# Side-chain preferences of a minibinder against a MucR family regulator

The target was a bacterial transcriptional regulator of the MucR family. Its binding site had two parts: a basic patch formed by a strand and an adjoining helix, and a helix near the C-terminus that mixed nonpolar and charged side chains. The binder was a helical miniprotein of 70 residues.

Target sequence: MDNQRDLVRMAAEIAAAYVSANPVQAQELPALIRTVHSALLEVSGVTAVAAESVLEPAVSIKKSVTADYIICLEDGKKFKSLKRHLRTRYAMTPEEYRTKWSLPHDYPMVAPNYAKERSNLAKRMGLGQTRKGG

Starting binder sequence: ESLYERLKRLIRRLERAIPRGRPLRIQRRLYRRMRRAYEMLKREMGGNVDDEVESDYQNNLEDMAMFENQ

Predicted starting complex, target first:
Amino acid sequence: MDNQRDLVRMAAEIAAAYVSANPVQAQELPALIRTVHSALLEVSGVTAVAAESVLEPAVSIKKSVTADYIICLEDGKKFKSLKRHLRTRYAMTPEEYRTKWSLPHDYPMVAPNYAKERSNLAKRMGLGQTRKGG
Amino acid sequence: ESLYERLKRLIRRLERAIPRGRPLRIQRRLYRRMRRAYEMLKREMGGNVDDEVESDYQNNLEDMAMFENQ
């Protein structure tokens, strides 16, 4: 796969053409080349395709959701709720996580049984009439 | 039993006690013991708590905070 070498070559050619007509200090040349190379990546779409092709999840996406826990695709660790872990360790929102791993919009952030237990807990706390004032 | 294993045991006990509807006095006792063990462990290990244990601890904190905000 020589695509990276081709873009580097093109960036060098563009920079050389630019400096032939525009005075550039030698110490500024590396920054110029990086700028041109980044622009070539952006317009070619290579960065987006390359990013998708190198992503390897820690576990199978299908196996990542169980009734009692969700396995984080970043590190293979088990959690009842992913949201805090993603924010704390990866500075990542659930939407960024779903986008990164091409997950469905409804991919859960909370294991089903844990969500059910939290719902049952909220019902018990919300039923003030079950509280005895003694 | 190590402090780490005590923390994990208390996390699990409180985690189970909440959905079973154990008396609040029991849940609060487990919560205090769990929090004490966690803080002692953080002090001894310089903040190195396993991510999975940290997450389970924080889940219990959130659940118990719902009770205290009644």

In the starting design, binder helix 3 ran from the target's basic patch (K77 to R89) to its C-terminal helix (Y114 to M125), while binder helix 1 met target K80, E117, L121 and R124. All structures and binding outcomes described here were predicted computationally, and none was measured. Each mutant was made from the best design so far and compared with it.

## Nonpolar contacts and the polar face of helix 3

With I18Y+M66V, the modelled interface deteriorated sharply. Binder I18 had rested against target L121, its backbone hydrogen-bonded to R124, and binder M66 had covered target L121, A122 and M125. The mutant could not be placed reliably on the target. Crowding by tyrosine and the shorter reach of valine were both plausible causes.

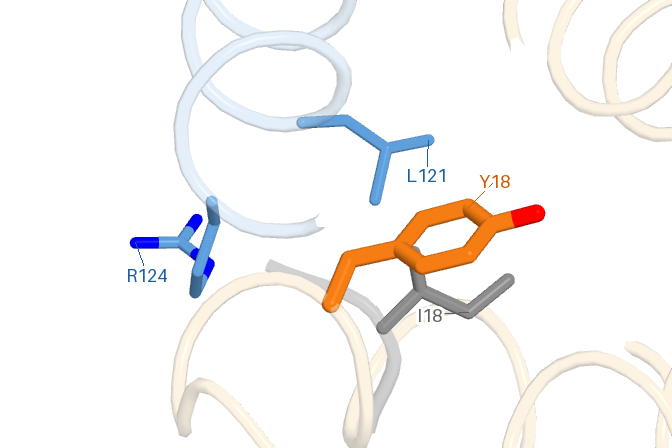
I18Y beside target L121 and R124, with the old side chain in gray, the new one in orange and target residues in blue. These views use one predicted model apiece and draw its polar contacts as dashes; a bond that most other predictions lack is treated as absent in the text.

The single edit N59D made the modelled interface deteriorate. Binder N59 had hydrogen-bonded to target R84 and lain against Y114. Aspartate is similar in size and might have been expected to suit a nearby arginine, but no dependable binding mode emerged, and the contacts did not explain the loss.

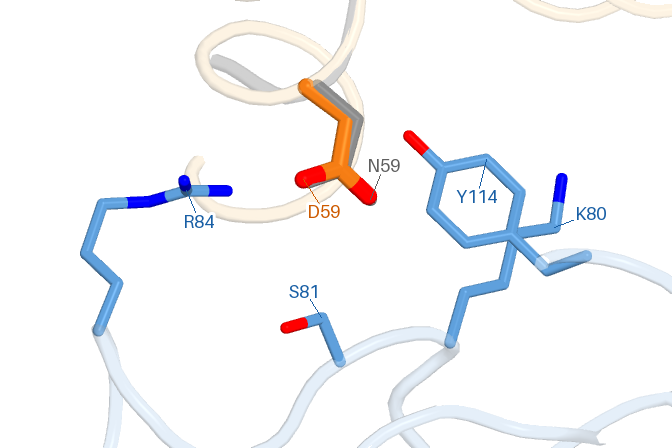
N59D laid onto the earlier pose, near target K80, S81, R84 and Y114.

D51W+N59M also worsened the modelled interface. Binder D51 had formed salt bridges with target K77 and R89 while touching F79 and H85. Tryptophan put a bulky, uncharged ring at this basic site, and methionine removed the amide that had bonded to target R84. The mutant's placement was uncertain, and either edit could have been responsible.

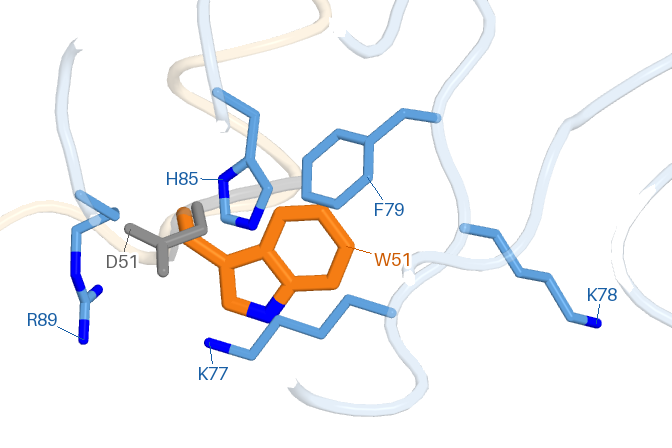
D51W laid onto the earlier pose, among target K77, F79, H85 and R89.

For D56A+N59Q, the modelled interface held about level. The binder adopted a different pose, in which Q59 leaned on target R84 without the earlier hydrogen bond or the contact with Y114. Binder position 56 stayed peripheral, grazing target K80 as aspartate and R84 as alanine. Neither edit was kept.

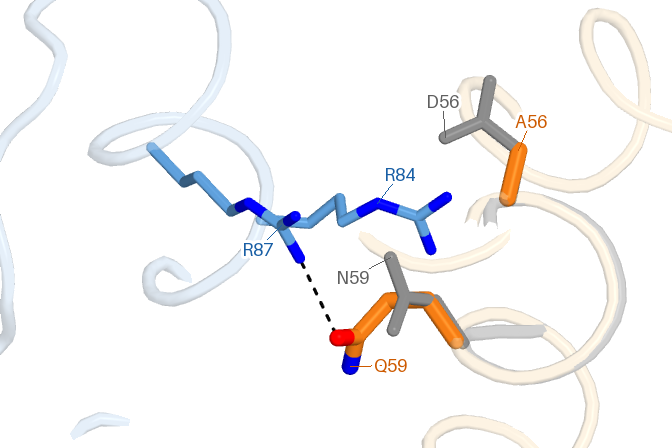
D56A+N59Q near target R84 and R87, with the old binder laid onto the new pose.

E15F+E52A brought a large deterioration in the modelled interface. Binder E15 had paired with target K80, while binder E52 had lain along target K77 and hydrogen-bonded to the backbone of K78. Neither replacement could make those polar interactions, which may explain why no convincing complex was predicted.

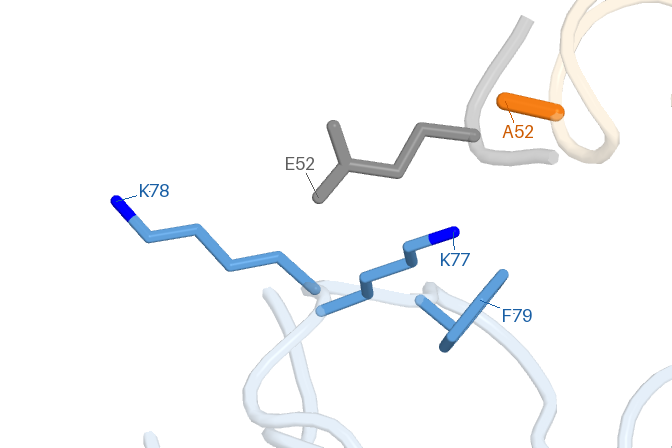
E52A laid onto the earlier pose, beside target K77, K78 and F79.

When M66A was tested alone, the modelled interface deteriorated. The long, flexible methionine had reached target L121, A122 and M125, whereas the mutant had no well-defined pose. Since alanine generally suits helices, lost nonpolar contact seemed a likelier cause than a weakened helix. The starting sequence remained the best design so far.

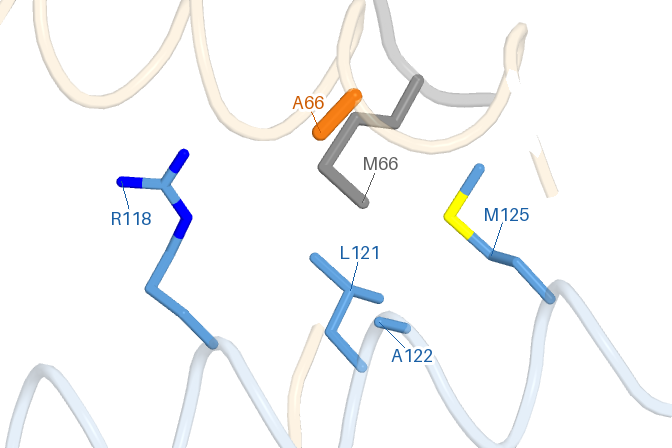
M66A laid onto the earlier pose, facing target R118, L121, A122 and M125.

## Helix 1 against the target's C-terminal helix

With P19F, the modelled interface improved greatly. Binder P19 had touched target E117 and made a backbone hydrogen bond to R124. Phenylalanine kept both interactions and extended to target Y114, R118 and L121, probably because its ring could cover the aromatic and aliphatic surface they offered. Elsewhere, binder D63 gained a hydrogen bond to target Y114, although binder I18 and D63 lost contact with target L121, as did binder M66 with target A122. P19F was carried forward.

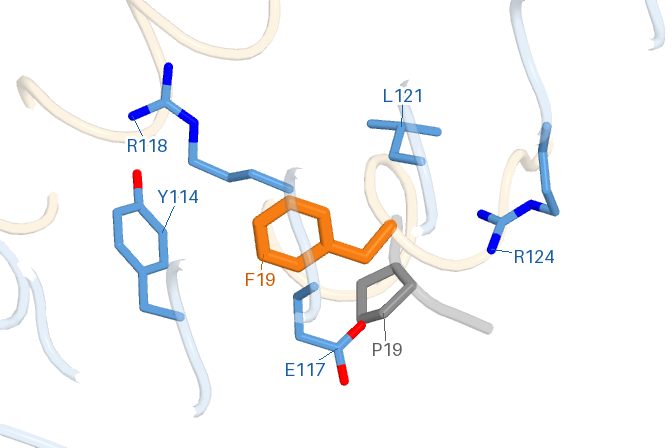
P19F among target Y114, E117, R118, L121 and R124.

## Around the basic patch

The modelled interface of the D51N+N59L mutant deteriorated markedly. In a shifted pose, binder N51 still touched target F79 and hydrogen-bonded to R89, but the salt bridges to K77 and R89 were gone. Binder L59 met target S81 and Y114 without bonding to R84. Any relief of repulsion between binder D51 and nearby target D75 was apparently outweighed, though the two edits' effects could not be separated.

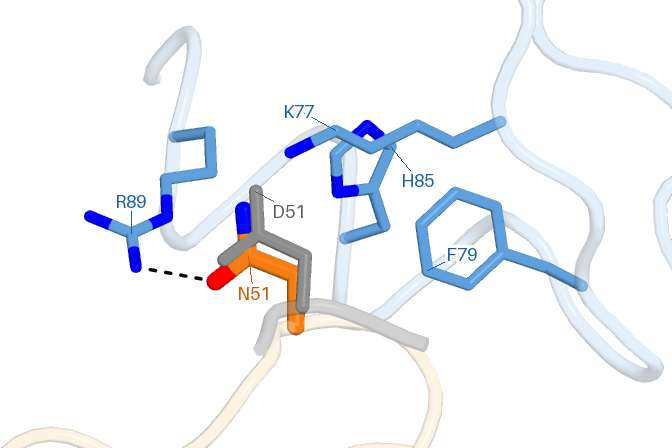
D51N with target K77, F79, H85 and R89.

E15N caused a steep deterioration of the modelled interface. The glutamate had formed a salt bridge with target K80, and the mutant lacked a reliable pose. Asparagine is shorter and neutral. Like the earlier mutant containing E15F, this result suggested that the lysine was best met by a negative charge.

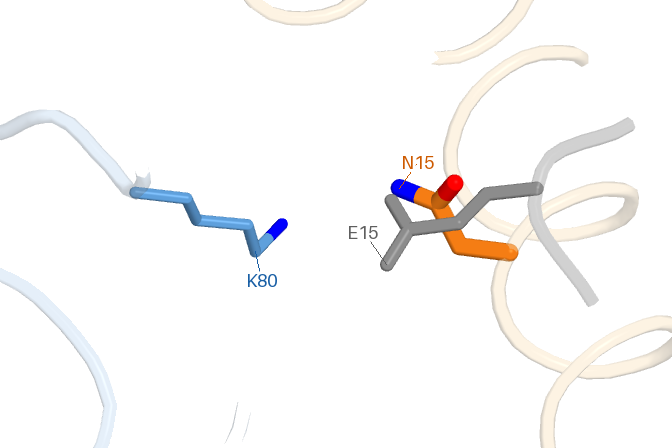
E15N beside target K80.

After E52D, the modelled interface was again far poorer. Binder E52 had lain against target K77 and K78 and bonded to the K78 backbone. Aspartate retained the charge but was one methylene shorter, and its position could not be established. Reach to the strand therefore appeared to matter, consistent with the earlier mutant containing E52A. None of these edits was retained.

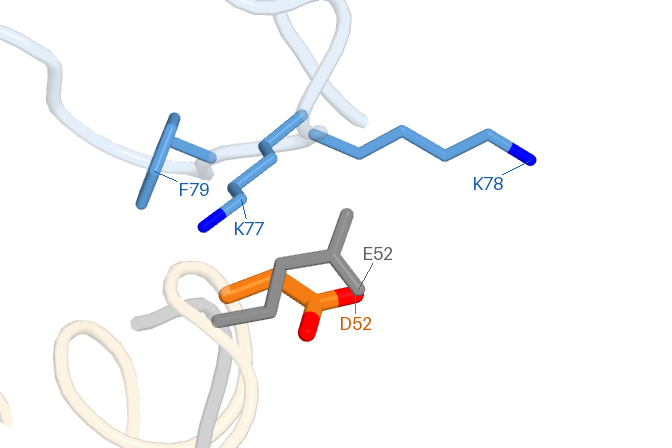
E52D laid onto the earlier pose, next to target K77, K78 and F79.

## Helix 1 and the rim of the site

Y4E+R20D improved the modelled interface. Binder position 4 made no persistent target contact before or after, and position 20 only brushed target R124 in both designs, so direct contacts did not account for the gain. A more negative binder may have better complemented the basic site. Both edits joined P19F in the best design so far.

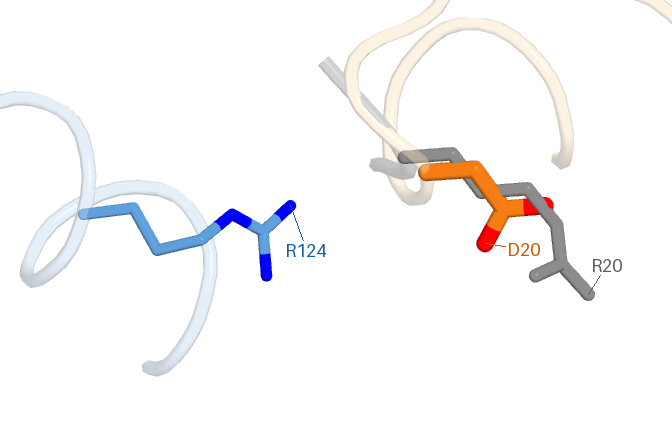
R20D near target R124.

Under F19Y+N59M, the modelled interface deteriorated severely. Binder F19 had nestled among target Y114, E117, R118 and L121, where an added hydroxyl might have been hard to accommodate. Methionine also removed the amide through which binder N59 had bonded to target R84. With paired edits and no trustworthy pose, the cause remained open.

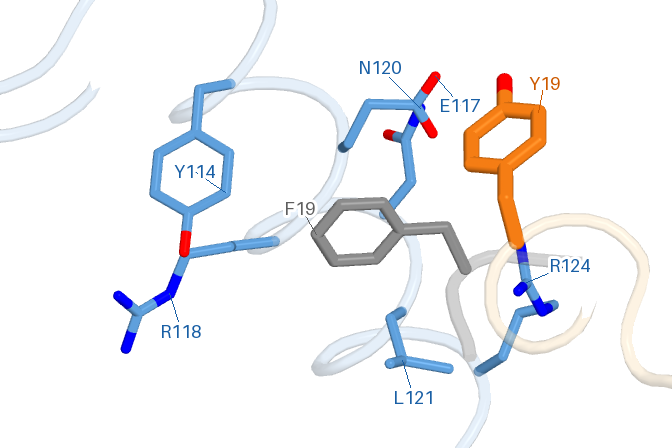
F19Y laid onto the earlier pose, among target Y114, E117, R118, L121 and R124.

F19M+Q70S likewise left the modelled interface much worse. Binder M19 kept the backbone bond to target R124 but lay against N120, L121 and R124, away from Y114, E117 and R118. Binder S70 lost the glutamine's contacts with target M125 and Q129. As the pose shifted, binder E15 exchanged target K80 for R118, binder E52 left target K77, and binder N59 lost its bond to target R84. The disturbance thus spread well beyond the edited positions.

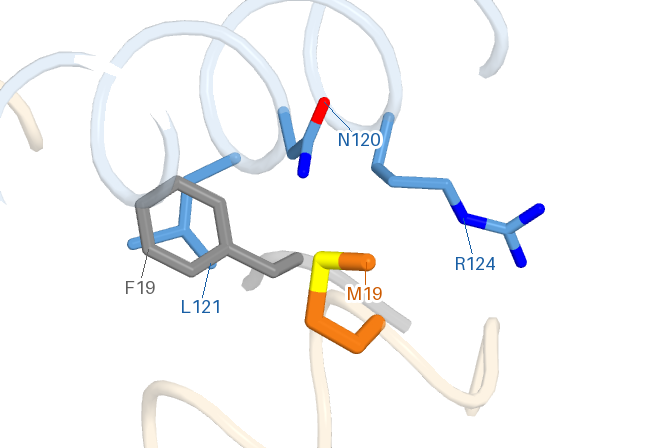
F19M near target N120, L121 and R124, with the old binder laid onto the new pose.

## Along the contact face of helix 3

The pair D20Q+E62W produced a large deterioration in the modelled interface. Binder E62 had formed a salt bridge with target R84, whereas binder D20 had only skimmed target R124. No clear binding mode was predicted. The lost salt bridge offered the more direct explanation, but both edits removed negative charge and neither was tested alone.

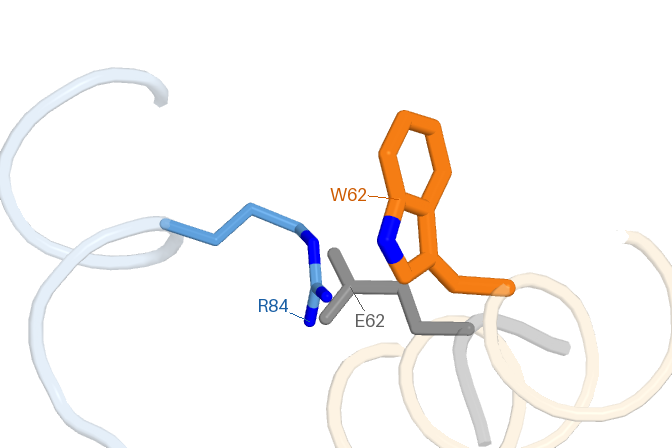
E62W laid onto the earlier pose, beside target R84.

With S55H, the modelled interface deteriorated strongly. The small serine had sat against target F79, and the mutant could not be positioned with certainty. An imidazole ring probably needed more room than this close approach to the target strand allowed.

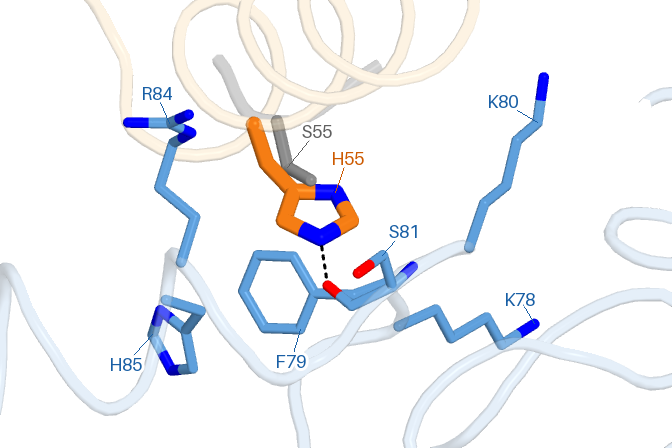
S55H near target F79, K80, S81, R84 and H85.

D63L+F67V led to an improvement in the modelled interface. Binder L63 gave up the aspartate's salt bridge with target R118 and hydrogen bond to Y114, resting instead against R118, whose aliphatic stem can suit leucine. Binder V67 only grazed target L121 and M125, where phenylalanine had covered these and A122. Meanwhile, binder I18 regained its contact with target L121 and its backbone bond to R124, and binder M66 returned to target A122. The pair may have let neighbouring side chains settle more closely, although neither edit could be credited alone. Both were kept.

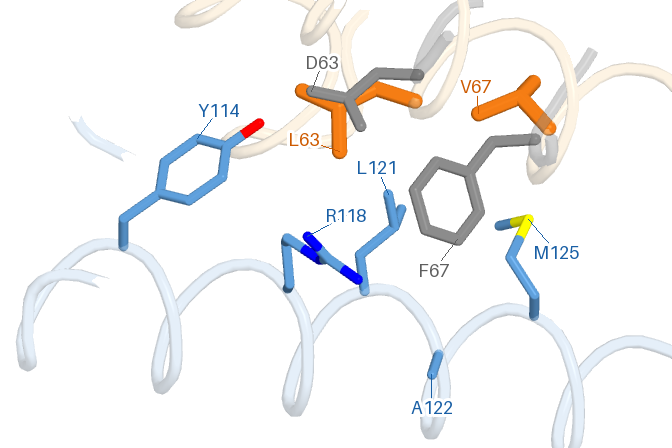
D63L+F67V facing target Y114, R118, L121, A122 and M125.

## The interface as a whole

The best design overall carried Y4E+P19F+R20D+D63L+F67V. Its interface was predicted with confidence and was greatly improved over that of the starting model.

Final binder sequence: ESLEERLKRLIRRLERAIFDGRPLRIQRRLYRRMRRAYEMLKREMGGNVDDEVESDYQNNLELMAMVENQ

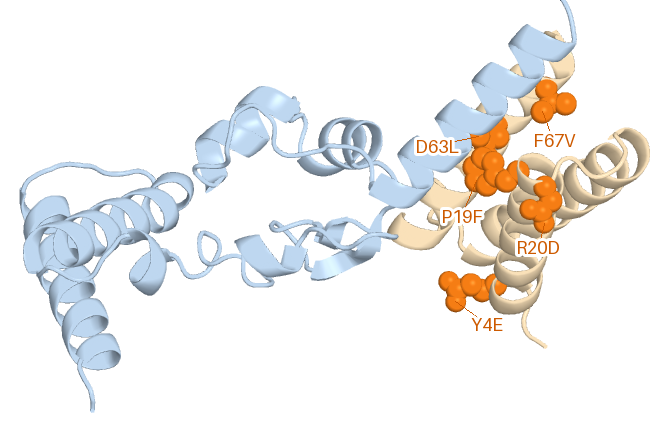
The whole final complex, with the target in pale blue, the binder in pale orange and side chains that differ from the start as orange spheres.

At the target's basic patch, the predictions favored acidic binder residues of sufficient length. Single edits supported E15 opposite target K80 and E52 at the backbone of target K78. Paired edits gave less direct support to binder D51 between target K77 and R89, and to binder E62 opposite target R84. Nearby, a small serine was preferred at binder position 55 and a neutral amide at 59.

At the target's C-terminal helix, the predictions favored nonpolar packing, most clearly from binder F19 against target Y114, E117, R118 and L121, supported by I18 and the long M66 of the binder. Binder L63 with V67, and the peripheral E4 with D20, were favored as pairs. The changes to avoid, according to these models, were neutralizing or shortening the acids at the basic patch, adding bulk at 55, placing aspartate at 59 and truncating the methionine at 66.